# Editing a helical minibinder against a DjlA domain protein

The target was a bacterial co-chaperone DjlA N-terminal domain-containing protein.

Target sequence: MGLLGKFFGGAPAKKATDDVLLLHAMMLMSSVDGYMEGSEIATLEGFINTLPEFKDADFDKQLGEAKKLRAKFQTPQDAVKALSDISSEAVKKKAFILAADIAMSSGDVDEAEEELLEAMQRILGIDDALAQKAIEVLALKYAK

Starting binder: MPPSSPPARFLRRRLARARRRYEEVERDGTRDEIERLRRSLWWALAEARAYARAGDREAADYYRLFDRVYERVERLLA

Structure prediction before any mutation:
């Protein structure tokens, strides 16, 4: 363990970047068992590519890292705790909003998705006023 | 009979579960269990209100029904 290696080679314990953690949140809402089909992956890529802070992100690399992160956990309730590592307050809000978007897109949020979204709210520090605004806007998007 | 909207179908299942849980926690629930039910109802109310404001009339009906259960849970915590 070289001190210079820490300064120039990154941390020895891999720290997930905010874009990997954002993908992690979205993947948890898309599939509680960690498995996703190609069409779901393409949808996630579309969401992230609209975000200005991820303009130059290598999506395939970040997806691979998010899959590795998810594999460390047996349950979504344990996996969701990794979101506390998000550093950007703006990314915390985006993660919650995109997770809620995925949950509401089916029009039938089940109990597991609801529990995950509530856990995400606590971990990401999203106050009730912001959560209500997000749900209100998303309801307009998905209302028949 | 017209089919229920997807949000209304979810709210209906959620309400049935909330009513069963209310009966359980009223009789034998810990404070943590009652508070967890209150939190779940708060989310159901937020969703029902959001869809009602978006024009879903069935969601507005479910908002009122959830509100009655929420008030009963609040009294347990008083």
């Amino acid at each position: 363990m070289g001190l210079l290696g820490k300064f120039f080679g990154g941390a020895p314990a891999k720290k997930a970047t905010d874009d990997v953690l954002l993908l992690h949140a979205m993947m948890l809402m898309s599939s509680v068992d960690g498995y996703m089909e190609g069409s779901e992956i393409a949808t996630l890529e579309g969401f992230i590519n609209t975000l200005p802070e991820f303009k130059d992100a290598d999506f395939d690399k970040q997806l691979g890292e998010a899959k590795k992160l998810r594999a460390k956990f047996q349950t979504p309730q344990d996996a969701v705790k990794a979101l506390s590592d998000i550093s950007s307050e703006a990314v915390k809000k985006k993660a919650f909003i995109l997770a809620a978007d995925i949950a509401m897109s089916s029009g039938d949020v089940d109990e597991a998705e609801e529990e995950l979204l509530e856990a995400m709210q606590r971990i990401l520090g999203i106050d009730d006023a912001l959560a209500q605004k997000a749900i209100e806007v998303l309801a307009l998007k998905y209302a028949k | 009979m017209p089919p229920s909207s997807p949000p209304a179908r979810f709210l209906r299942r959620r309400l049935a579960r909330a009513r069963r849980r209310y009966e359980e926690v009223e009789r034998d629930g810990t404070r943590d269990e009652i508070e967890r039910l209150r939190r779940s109802l708060w989310w159901a109310l937020a969703e029902a209100r959001a869809y009602a404001r978006a024009g879903d009339r069935e969601a507005a009906d479910y908002y009122r029904l959830f509100d009655r259960v929420y008030e009963r849970v609040e009294r347990l915590l008083a």

None of these binders was made or assayed, so every structure and every effect on binding is a prediction.

## Round 1: R49N

We began on the binder's second helix, where R49 had no steady contact with the target. Asparagine was predicted to be tolerated, and the starting design remained the parent, the best design so far and the basis for the next edit. N49 only grazed the target's Q132 and E136. Elsewhere, binder R17 lost its salt bridge to target E114, and binder E47 came close to that same acid.

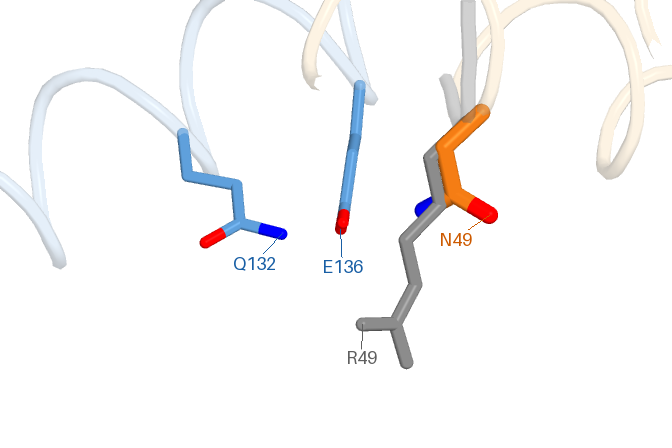
R49N beside target Q132 and E136, with the old side chain in gray, the new one in orange and target residues in blue. Here and below, any dashes link polar atoms that lie close in one sampled model; the text follows the consensus of the predictions, so the two can differ.

## Round 2: A50I

Next door, binder A50 rested against the target's I135 and E136. With isoleucine there, computed binding went down, and the edit was dropped. The variant had no reliable pose, but a plausible reading was that the helix sat too close to the target to fit a bulky, branched side chain.

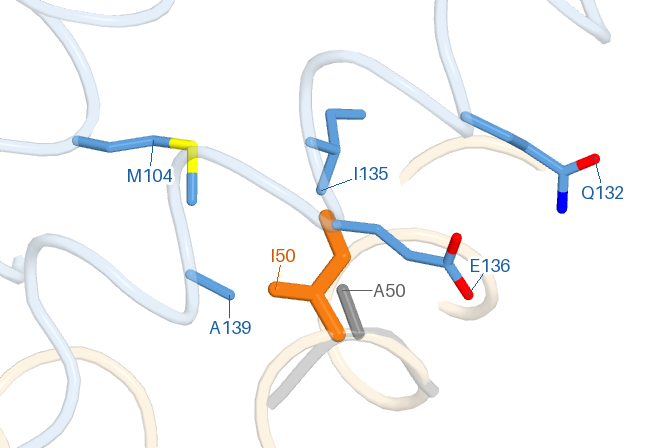
A50I laid onto the parent's pose, near target residues including I135, E136 and A139.

## Round 3: F10E

Over on the first helix, binder F10 lay against D108 and V109 in a target loop. Glutamate was predicted to impair binding, so F10 stayed. No dependable pose emerged. The edit had removed a hydrophobic ring and put a negative charge near target D108, and either could have been costly.

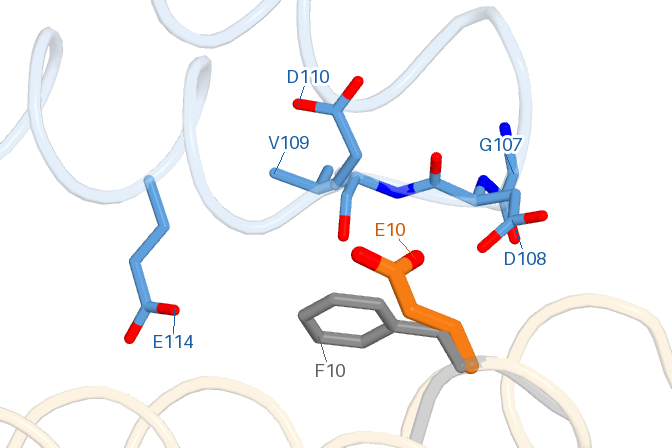
F10E overlaid on the parent's pose, with target G107, D108, V109, D110 and E114.

## Round 4: R17K

Farther along that helix, binder R17 leaned on target E111 and formed salt bridges with both E111 and E114. Lysine came out level in the prediction and was not adopted. It kept the packing and the bridge at E111 but not the bridge to E114, which suggested that this second pairing was dispensable.

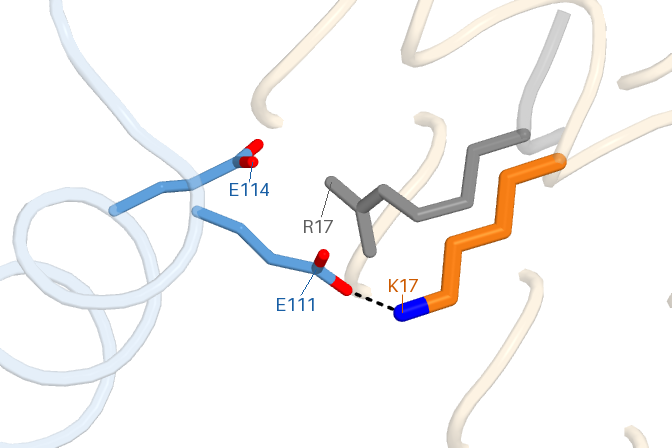
R17K with target E111 and E114.

## Round 5: F10I

We returned to binder F10, the ring against target D108 and V109, this time with isoleucine. The edit was predicted to be tolerated, and the parent stood. The pose was too uncertain to assign contacts. Set beside glutamate, though, the result hinted that hydrophobic character mattered more here than the ring itself.

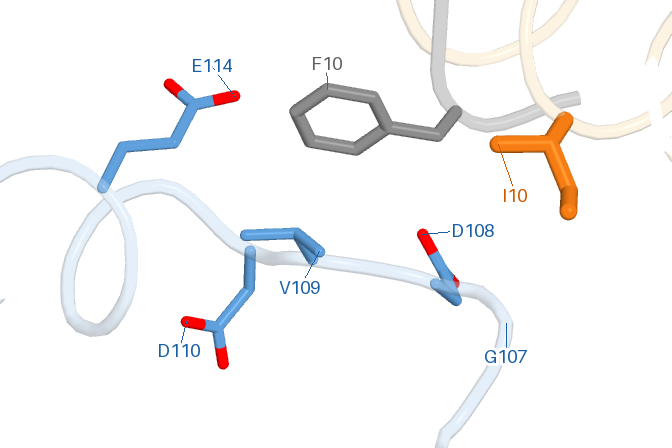
F10I among target G107, D108, V109, D110 and E114.

## Round 6: S40D

On the second helix, binder S40 just brushed the target's E114 and E118. Aspartate came out behind in the prediction and was discarded. The variant could not be placed with confidence, but repulsion seemed a likely cause, since a neutral side chain had become an acid beside two others.

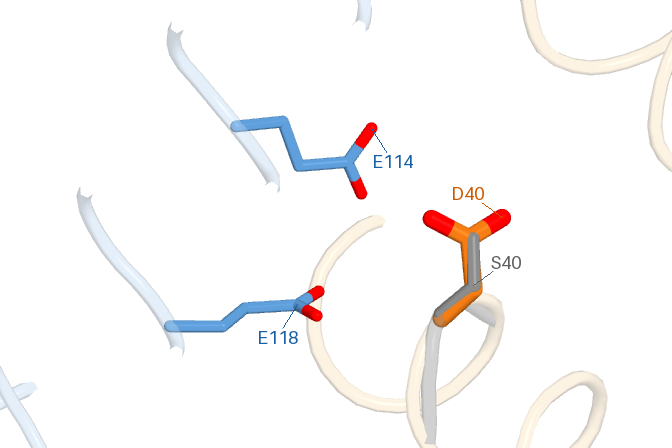
S40D laid onto the parent's pose, beside target E114 and E118.

## Round 7: R21Y

Binder R21, on the first helix, made no lasting contact with the target. With tyrosine, computed binding held about steady, and the parent was kept. There was no trustworthy pose, so contacts could not explain the result.

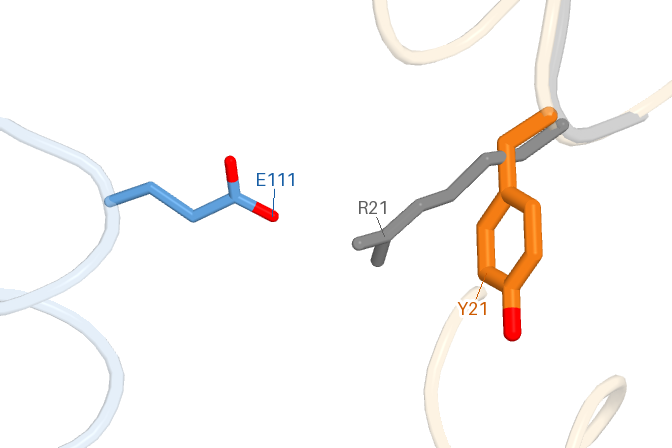
R21Y with target E111.

## Round 8: R14Y

Two turns back, binder R14 both packed against target E114 and formed a salt bridge with it. Tyrosine was predicted to be damaging and was not kept. Its pose was uncertain, but a neutral ring could not have supplied the charge pairing, and it may also have fitted less easily than flexible arginine.

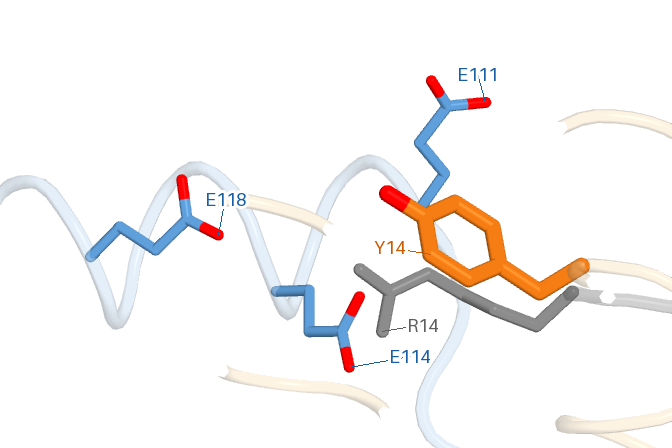
R14Y near target E111, E114 and E118.

## Round 9: R12E

This edit reversed the charge of binder R12, a first-helix residue with no regular partner on the target. The variant drew level in the prediction, leaving the parent unchanged. Glutamate found no partner either, so an acid was probably harmless this far from the target's surface.

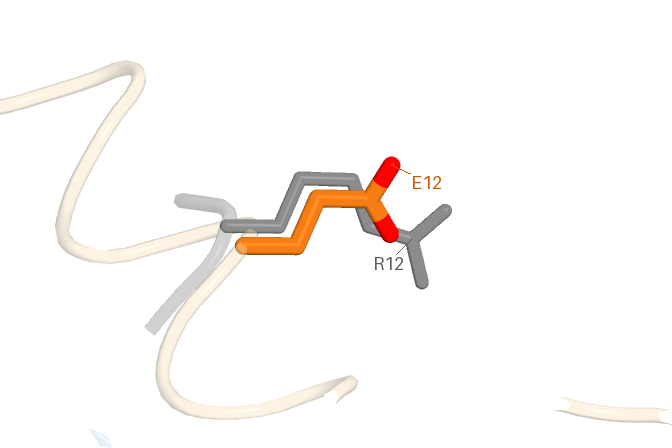
R12E, with no target residue near enough to be drawn.

## Round 10: A46V

Back on the second helix, binder A46 made only glancing contact with target I135. Valine was predicted to improve binding, and this variant became the parent. V46 packed against the target's Q132 and I135, its two extra methyl groups apparently filling space that alanine had left open. Binder R17 lost its bridge to target E114, again suggesting that this pairing could be spared.

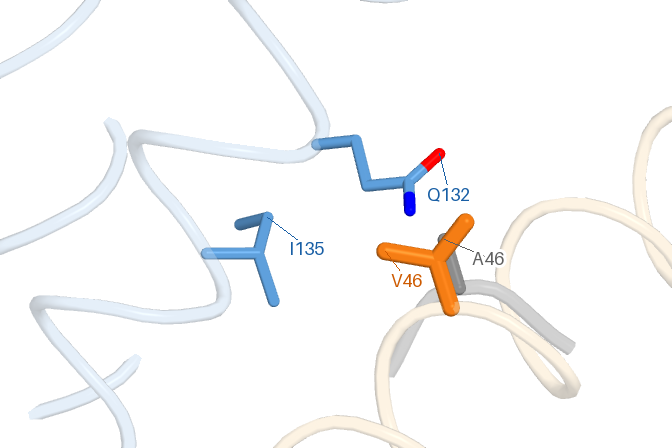
A46V with target Q132 and I135.

## Round 11: R49N

With V46 in place, binder R49 lightly touched target Q132, and asparagine was tried again. Computed binding hardly moved, so R49 remained. N49 skimmed target E136, while binder R53 lost its salt bridge to that residue. Neither the long side chain at position 49 nor that bridge seemed essential.

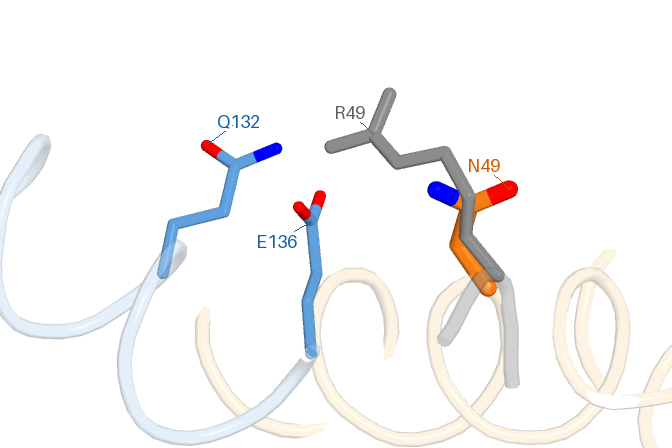
R49N shown with target Q132 and E136.

## Round 12: R14W

Binder R14, still paired with target E114, was now replaced by tryptophan. This variant came out far behind in the prediction and was set aside. It gave no reliable pose. As with tyrosine, the lost positive charge was a likely cause, perhaps compounded by the larger ring, although these two edits could not separate charge from shape.

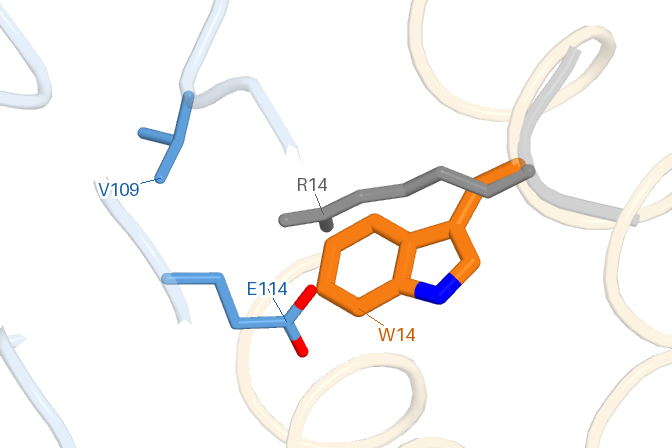
R14W overlaid on the parent's pose, with target V109 and E114.

## Round 13: S5T

Binder S5 sat in the loop before the first helix, without a steady target contact. Threonine was predicted to be tolerated but was not carried forward. It made no steady contact either, so its extra methyl group presumably had nothing to rest on.

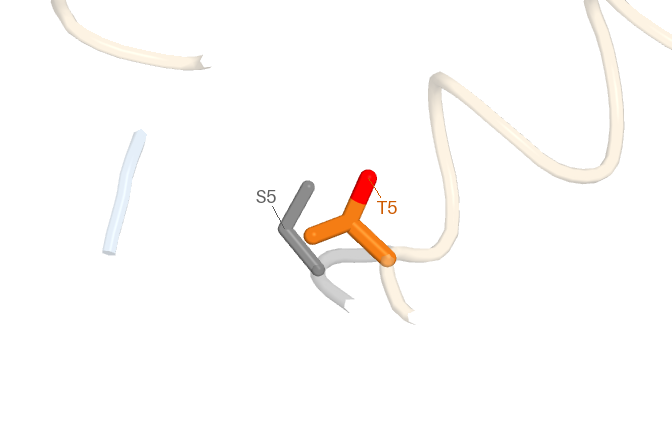
S5T, with no target residue close enough to show.

## Round 14: R13H

On the first helix, binder R13 formed a salt bridge with D108 in the target loop. Histidine left computed binding about where it was, and the parent stayed. H13 had no consistent target contact, so that bridge appeared to contribute little in this parent.

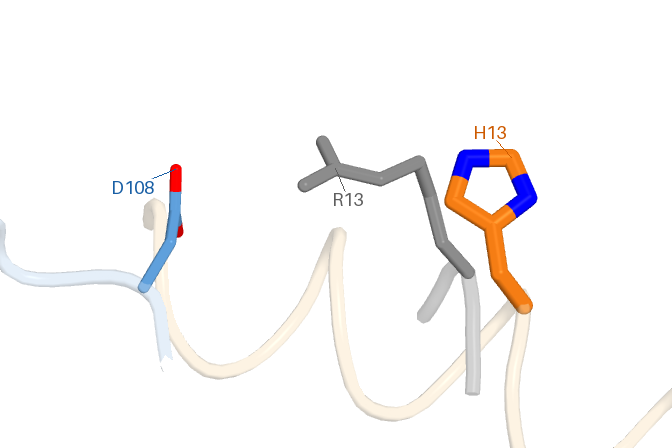
R13H with target D108.

## Round 15: R53H

The same substitution came to the second helix, where binder R53 paired with target E136. It finished even with the parent in the prediction and was not adopted. H53 had no steady hold on the target. Salt bridges exposed to water often add little net stability, which may have been the case here.

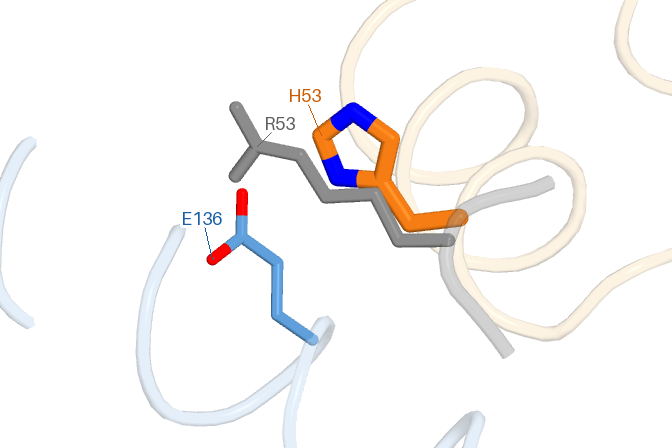
R53H with target E136.

## Round 16: R53P

Binder R53, the partner of target E136, was then changed to proline. Computed binding went down sharply, and the edit was rejected. No convincing pose was found. Because histidine had given up the bridge without evident cost, the backbone was the likelier explanation: proline lacks the amide hydrogen that a helix needs, and it could have distorted this binding helix.

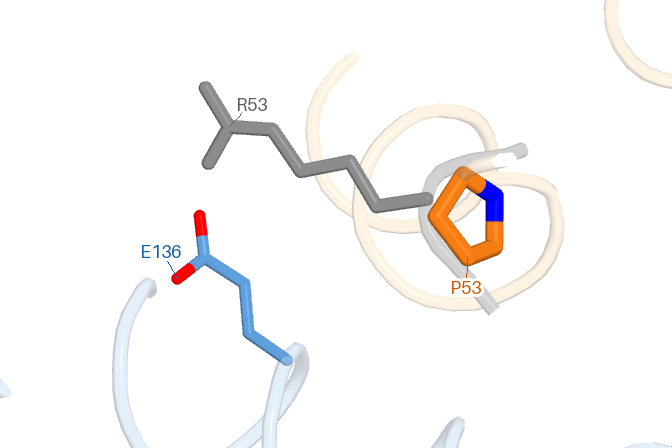
R53P laid onto the parent's pose, beside target E136.

## Round 17: E47F

Binder E47, next to V46 on the second helix, only grazed target I135 in the parent. Phenylalanine was predicted to be strongly advantageous, and the edit was kept. F47 packed against the target's M104 and I135, a hydrophobic patch that probably suited a ring much better than a carboxylate.

Contacts also shifted elsewhere. Binder P6 gained packing against target D108, binder P7 met target G107, and binder R9 formed a salt bridge with D108, while binder Y51 lost its contact with target A143. Some of the predicted gain may therefore have come from better seating against the target loop.

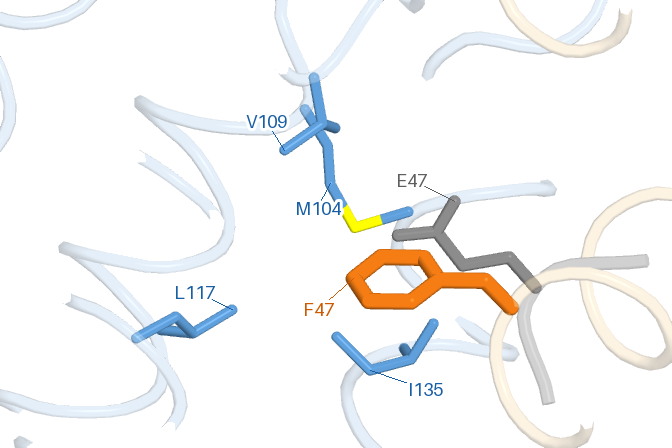
E47F among target M104, V109, L117 and I135.

## The design with A46V and E47F

The best design overall carried A46V and E47F. It came out far ahead of the start in the prediction, with a confidently modelled interface.

Final binder: MPPSSPPARFLRRRLARARRRYEEVERDGTRDEIERLRRSLWWALVFARAYARAGDREAADYYRLFDRVYERVERLLA

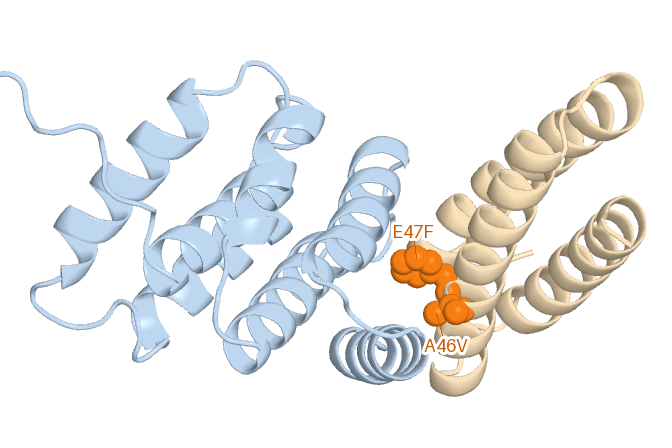
The whole final complex, with the target in pale blue, the binder in pale orange and the side chains from A46V and E47F as orange spheres.

So what did this target want? On the binder's second helix, the predictions favored hydrophobic side chains sized to the surface around target M104 and I135: valine at 46, phenylalanine at 47 and a small alanine at 50. Binder W42, W43, Y51 and A54 extended that face, and binder R39 paired with target D128, though no edit tested these positions.

On the first helix, the predictions favored a hydrophobic residue at binder position 10, beside target D108 and V109, and arginine at 14, which reached target E114 and E118 in the final model. Binder R9, R13 and R17, along with R53 on the second helix, also met target acids, but the last three each tolerated an edit that cost a salt bridge.

The things to avoid, by these predictions, were acids facing the target's acidic surface at binder positions 10 and 40, aromatic rings in place of R14, extra bulk at 50, and proline within the second helix.